# Nanobody recognition of an Escherichia coli glycosyltransferase

The target was a glycosyltransferase from Escherichia coli.

Target sequence: FKNNPSELTIFYPAVPRVFKNYELIISAARKLKEQSNIKFLLTISGTENAYAKYIISLAEGLDNVHFLGYLDKEKINHCYNISDIVCFPSRLETWGLPLSEAKERGKWVLASDFPFTRETLGSYEKKAFFDSNNDDMLVKLIIDFKKGNLKKDISDANFIYRNENVLVGFDELVNFITEEH

Starting nanobody, numbered sequentially and not by an antibody scheme: QVQLQESGGGLVQAGGSLRLSCATSTHTFSSATMAWFRQAPGKEREFVAVLSGIFGTTDYANSVKNRFTISRDNAKNTVYLQMNSLKPEDTAVYYCAATRFAGNPRSEEEYDNWGQGTQVTVSS

Predicted starting complex, target first:
Amino acid sequence: FKNNPSELTIFYPAVPRVFKNYELIISAARKLKEQSNIKFLLTISGTENAYAKYIISLAEGLDNVHFLGYLDKEKINHCYNISDIVCFPSRLETWGLPLSEAKERGKWVLASDFPFTRETLGSYEKKAFFDSNNDDMLVKLIIDFKKGNLKKDISDANFIYRNENVLVGFDELVNFITEEH
Amino acid sequence: QVQLQESGGGLVQAGGSLRLSCATSTHTFSSATMAWFRQAPGKEREFVAVLSGIFGTTDYANSVKNRFTISRDNAKNTVYLQMNSLKPEDTAVYYCAATRFAGNPRSEEEYDNWGQGTQVTVSS
Repeated sequence: FKNNPSELTIFYPAVPRVFKNYELIISAARKLKEQSNIKFLLTISGTENAYAKYIISLAEGLDNVHFLGYLDKEKINHCYNISDIVCFPSRLETWGLPLSEAKERGKWVLASDFPFTRETLGSYEKKAFFDSNNDDMLVKLIIDFKKGNLKKDISDANFIYRNENVLVGFDELVNFITEEH
Repeated sequence: QVQLQESGGGLVQAGGSLRLSCATSTHTFSSATMAWFRQAPGKEREFVAVLSGIFGTTDYANSVKNRFTISRDNAKNTVYLQMNSLKPEDTAVYYCAATRFAGNPRSEEEYDNWGQGTQVTVSS
């Protein structure tokens, strides 16, 4: 199904907002640019807002990052299917639907380490966490995955999952209350 | 830095066929959107064909539709332009280009990596 089966494809489906932390992905991609066959798929075009334009400028000179823009449902499904890893460096989410979708599709998930991300992933085994400010940690997880060194998390820890709109921070709570649902 | 190298140009009689190749040094080639443009003497460079790496979709200029086919071989990191039923008006320098942006962009401003070009001359 993949165009090149030796390629490692990392997908991050998010609208470009500051708390989505695209900077961490760009920094990791730059540290990985000498690694053959590692690529990043990002749902940014650069025309969405000032933050998106800034992220495009940060990616100058990188040929291992691909900018997909807005994707309809069919194209989102395609990107999930061709991806090996779904990456979530976000510091806040209104809902963990992308995490839930990655889990349902059996994808390896590399997520920023917050109570929200741990709760959404729960006992799902194909997961690993990184500090949202630590691009070296994300790079290490990606390299470990490529080498076959990333082990399934067989923890039996369970999180109570009672609502599709799980809030994990003050800014997210304010947005949820005022305008975003 | 992506390096693009065109080859396969030359002289061909009208009605004939020619296949252009564009080799690339990037190991993320299979995901790149690749295009061909051409520039006839005294004219501006114009879009010919595009192939999206991520979505596998293609688009063609009306003047070459059904005569030209863009394709690629990921094992060789090479994109091709098969040109059939060639006409004298197809005479131009043909350029390979690449972009990290998805979709099938038709404007040359959307492409950030270019080859040096290869001459195609179609004689009557």

All structures and binding effects described here were computed, and would need experiments to confirm them.

## Design 1: R100Y

Carrying R100Y, the binder was predicted to bind far more weakly than the incumbent, the starting design. In CDR3, Arg100 had hydrogen-bonded to the backbone of target Ala59 and Leu62, and met target Phe67 through both packing and a main-chain hydrogen bond. The variant had no reliable bound structure, perhaps because a rigid ring fitted poorly against this stretch of backbone.

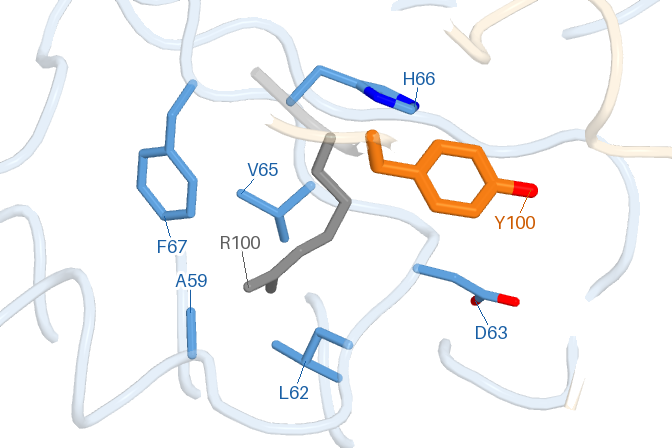
R100Y, with the old side chain gray, the new one orange, and target residues including Ala59, Leu62 and Phe67 blue. Each close-up shows one of several predicted models, with close polar atoms joined by dashes; the discussion ignores those that don't recur across predictions.

## Design 2: F55W

F55W was flagged as making little difference to predicted affinity, and was not kept. Phe55 in CDR2 lay against target Leu71, Lys75, His78 and Cys79, and tryptophan touched the same residues. The patch apparently accepted a larger ring without rewarding it.

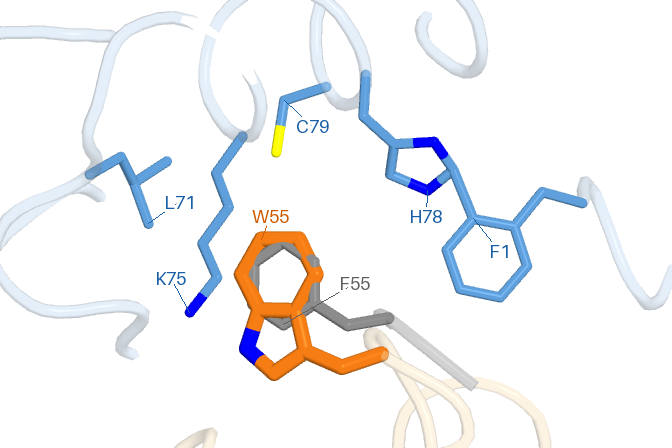
F55W beside target Leu71, Lys75, His78 and Cys79.

## Design 3: T28S

With T28S in place, the binder appeared to match the incumbent in predicted binding. Thr28 in CDR1 had hydrogen-bonded to the backbone of target Asp63 and rested against Asn64. Serine retained a hydroxyl and still bonded to Asp63, suggesting that the methyl group mattered little. Threonine stayed.

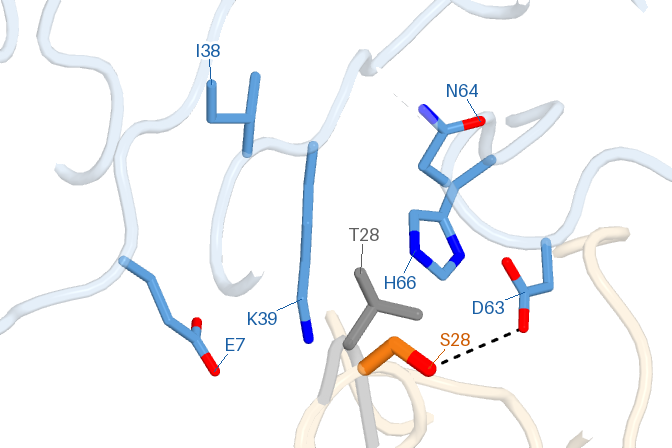
T28S near target Asp63 and Asn64.

## Design 4: H27Y

Carrying H27Y, the binder formed a modelled interaction about as strong as the incumbent's. His27 in CDR1 had leaned on target Ser36, whereas tyrosine only grazed Ser36 and Asn37. Ring packing seemed to contribute little here, and the edit was dropped.

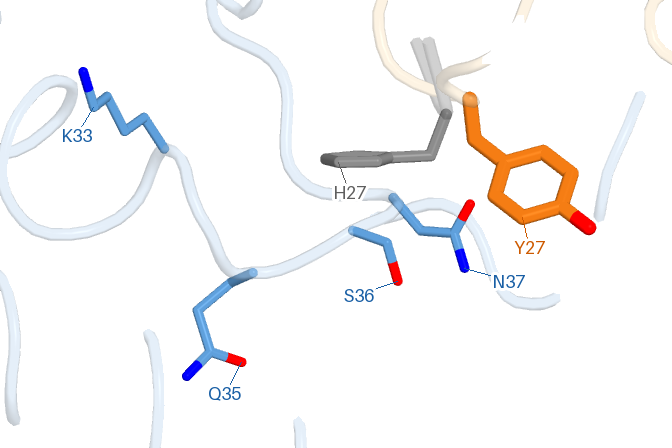
H27Y near target Ser36 and Asn37.

## Design 5: A32T/F101N

A32T/F101N was flagged for a large predicted loss of affinity. Ala32 in CDR1 had only brushed target His66, while Phe101 in CDR3 had packed against target Ile56 and Phe67. The variant could not be placed with confidence. Loss of that hydrophobic contact was a plausible cause, but the two edits were not separated.

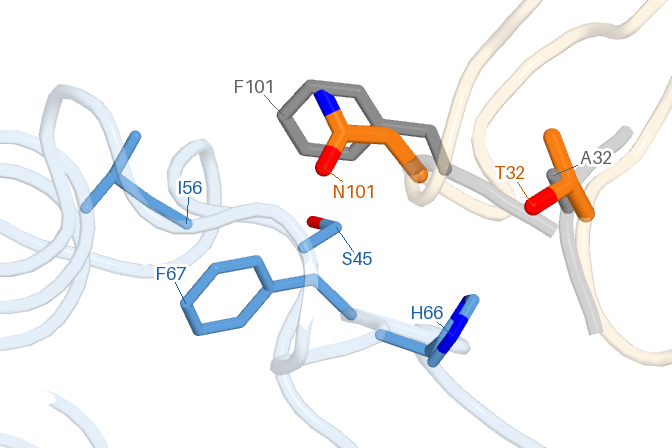
A32T/F101N with target Ile56, His66 and Phe67.

## Design 6: R100I

With R100I in place, the binder was predicted to fall far short of the incumbent, and no dependable complex emerged. Isoleucine's hydrocarbon side chain could not replace the hydrogen bonds from Arg100 to the backbone of target Ala59 and Leu62, which suggested a need for a well-placed polar group.

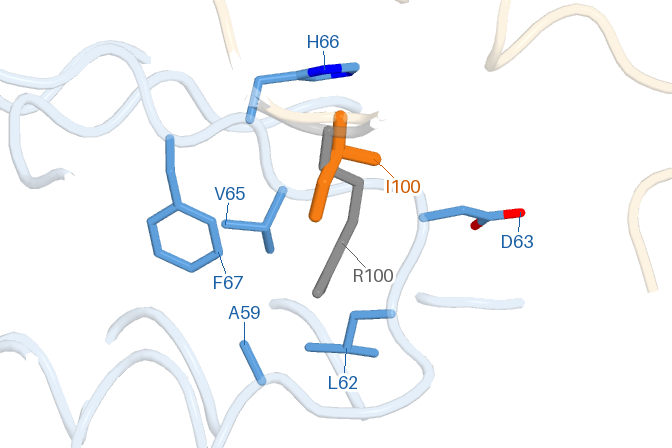
R100I beside target Ala59, Leu62 and Phe67.

## Design 7: F55Y

Carrying F55Y, the binder formed a far weaker computed interaction than the incumbent. Its position on the target became uncertain, although only a hydroxyl had been added to the ring facing target Leu71, Lys75, His78 and Cys79. Since tryptophan had been tolerated, the cost of burying a polar tip was a likelier explanation than bulk alone.

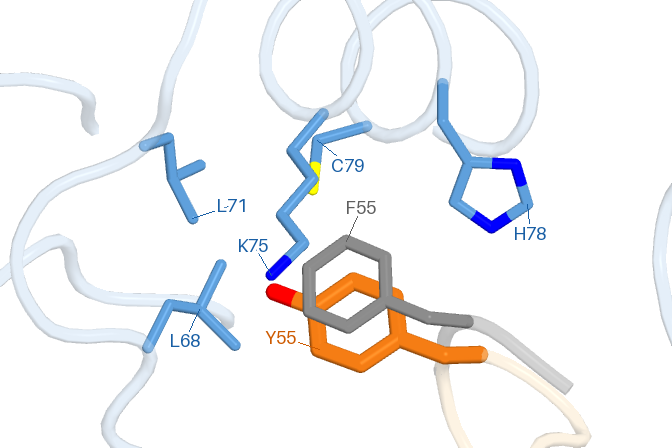
F55Y among target Leu68, Leu71, Lys75, His78 and Cys79.

## Design 8: S31R/R100T

S31R/R100T registered a predicted gain in affinity and became the incumbent. Ser31 in CDR1 had hydrogen-bonded to target Lys39. Arginine instead formed a salt bridge with target Glu7 and a hydrogen bond to Thr9, while preserving the packing against Lys39 and His66.

Binder Thr100 gave up the bonds to target Ala59 and Leu62 for one to the Val65 backbone, packed against Asp63 and His66, and kept the main-chain bond to Phe67. Nearby, the backbones of binder His27 and Thr28 gained bonds to target Lys39. Thr28 shifted its packing from target Asn64 to Asp63, which binder Val2 ceased to touch. This comparison alone could not divide the credit between the edits.

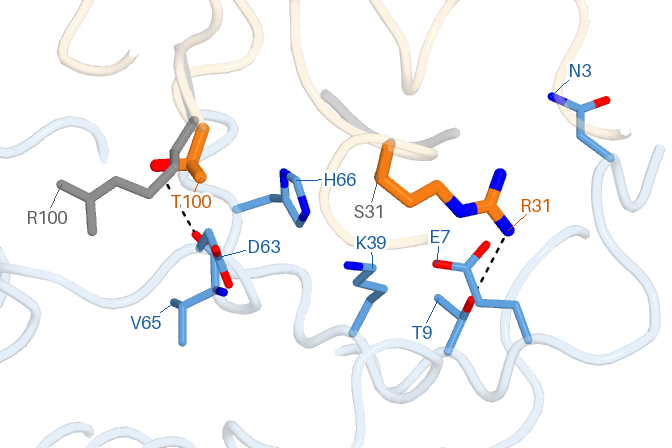
S31R/R100T with target Glu7, Thr9, Lys39, Asp63, Val65 and His66.

## Design 9: T28Y/T100Y

With T28Y/T100Y in place, the binder was expected to underperform the new incumbent by a wide margin. Both threonines had sat against target Asp63, and no trustworthy arrangement was found for their replacements. Crowding by the rings seemed plausible and agreed with R100Y, though neither edit could be blamed alone.

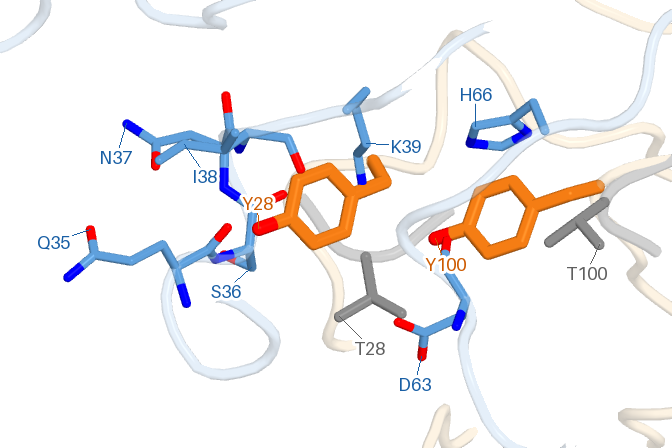
T28Y/T100Y laid onto the incumbent's pose, near target Lys39, Asp63 and His66.

## Design 10: R31S

Carrying R31S, the binder was predicted to bind more weakly than the incumbent. Serine recovered its hydrogen bond to target Lys39 but lost the contacts with Glu7, Thr9 and His66, and the backbone bond from binder His27 to target Lys39 disappeared. Because Thr100 remained, this reversion isolated a benefit from Arg31, probably owed to its reach and positive charge. Arginine was retained.

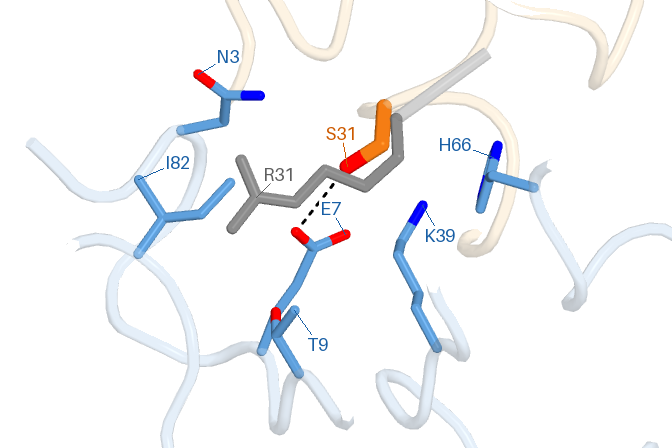
R31S near target Glu7, Thr9, Lys39 and His66.

## Design 11: F101Y

F101Y was flagged for a steep fall in computed affinity. In the incumbent, Phe101 nestled against target Ser45, Ile56 and Phe67, but the tyrosine variant yielded no convincing complex. As at position 55, a largely nonpolar contact may have left no suitable place for the added hydroxyl.

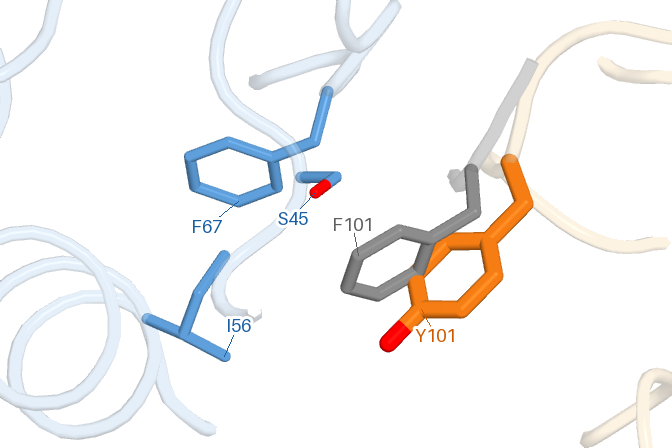
F101Y beside target Ser45, Ile56 and Phe67.

## Design 12: H27D

With H27D in place, the binder was predicted to outbind the incumbent, and replaced it. His27 had by then been hydrogen-bonding to target Asn4. Aspartate bonded to target Ser36 instead, packed against Asn37 and kept the backbone bond to Lys39. A compact hydrogen-bond acceptor may have suited this polar loop better than either ring. The gain came despite the loss of bonds from binder Thr28 to target Lys39 and from binder Arg31 to target Thr9.

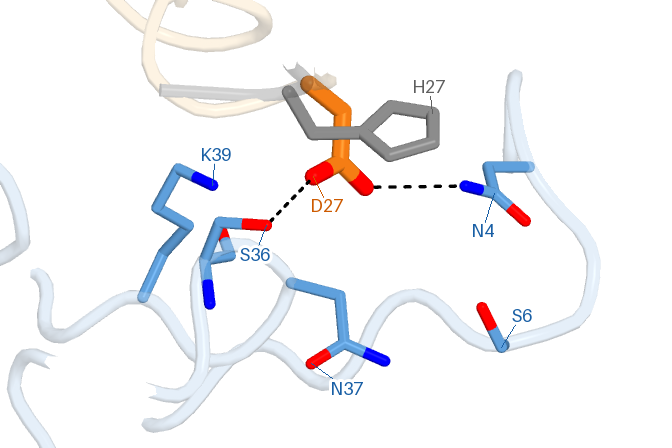
H27D with target Asn4, Ser36, Asn37 and Lys39.

## Design 13: T99S/G103E

Carrying T99S/G103E, the binder formed a far weaker modelled interaction than the incumbent. Neither Thr99 nor Gly103 in CDR3 had touched the target consistently, and the variant could not be positioned reliably, so the contacts did not explain the loss.

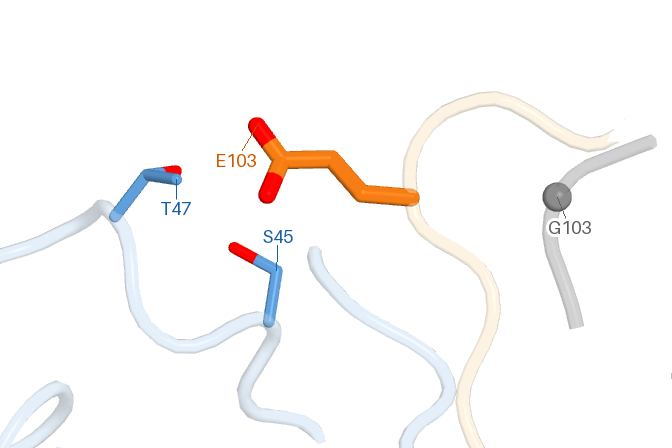
G103E in the variant laid onto the incumbent's pose, near target Ser45 and Thr47.

## Design 14: D112K

D112K registered a gain in predicted affinity and was carried forward. Neither aspartate nor lysine at this CDR3 position made lasting contact with the target, although binder Thr28 regained its backbone bond to target Lys39. The charge reversal may have acted through loop shape or longer-range electrostatics, but the contacts left the cause unsettled.

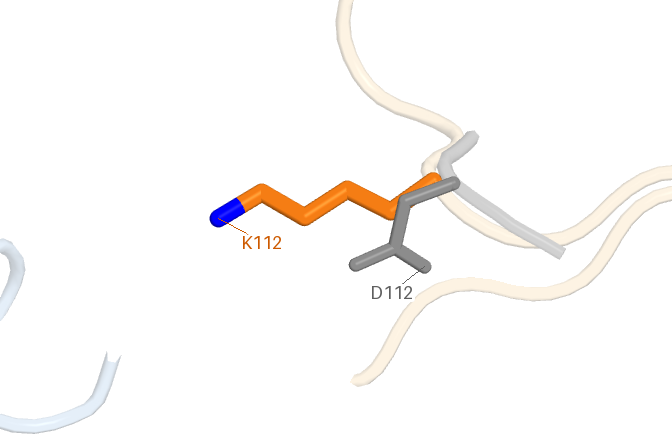
D112K, with no target residue close enough to be drawn.

## Design 15: G103E

With G103E in place, the binder appeared to trail the incumbent badly in predicted binding, and its bound structure was uncertain. The edit was thus damaging without T99S. Gly103 had no persistent target contact to lose, so CDR3 may have depended on its small size or backbone freedom.

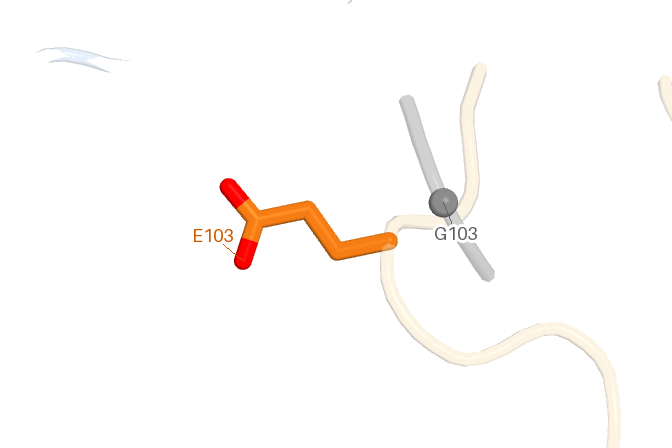
G103E, with no target residue near enough to appear.

## Design 16: T99S/F101R

Carrying T99S/F101R, the binder was expected to bind more weakly than the incumbent, and both edits were dropped. Position 99 still made no steady contact, while Arg101 exchanged the packing against target Ile56 and Phe67 for a hydrogen bond to the Ser45 backbone. Binder Ser30 and Ile54 gained contacts with target Lys39 and His66, respectively, but binder Thr28 and Thr100 lost their bonds to target Lys39 and Val65. The lost aromatic packing probably mattered, although T99S was never examined alone.

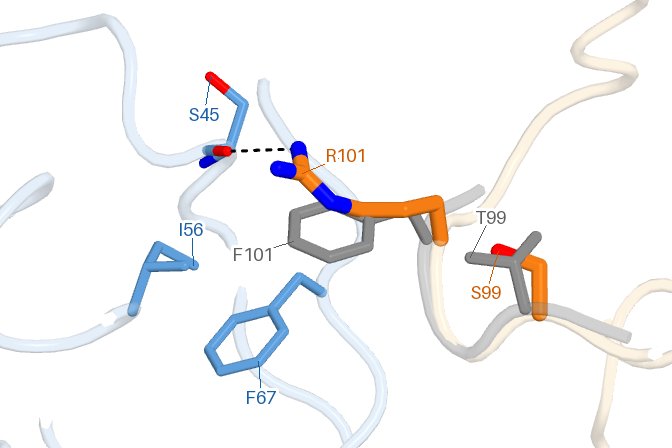
T99S/F101R near target Ser45, Ile56 and Phe67.

## What the target wanted from a binder

The best overall was design 14, which carried H27D/S31R/R100T/D112K. It was predicted to bind far better than the starting nanobody, through a confidently modelled interface.

Final sequence: QVQLQESGGGLVQAGGSLRLSCATSTDTFSRATMAWFRQAPGKEREFVAVLSGIFGTTDYANSVKNRFTISRDNAKNTVYLQMNSLKPEDTAVYYCAATTFAGNPRSEEEYKNWGQGTQVTVSS

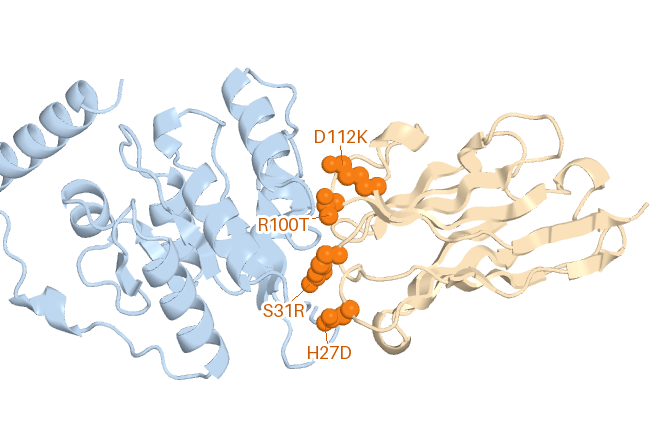
The final complex, with the target pale blue, the binder pale orange and the side chains that differ from the start as orange spheres.

The predictions favored two aromatic anchors on the binder: phenylalanine or tryptophan at 55, against target Leu71, Lys75, His78 and Cys79, and phenylalanine at 101, against target Ile56 and Phe67. Binder residues 100 and 102 paired their backbones with target Phe67. Position 100 accommodated side chains that also bonded to the target backbone, either arginine or the threonine that was carried forward.

In CDR1, the predictions favored polar complementarity, with a long, positive Arg31 reaching target Glu7 and a short, acidic Asp27 meeting target Asn4, Ser36 and Asn37 in the final complex. Away from direct contact, they preferred lysine to aspartate at binder position 112 and glycine to glutamate at 103.

The edits to avoid, on these predictions, were tyrosine at 55, 100 or 101, isoleucine at 100, glutamate at 103 and, less certainly, asparagine or arginine at 101.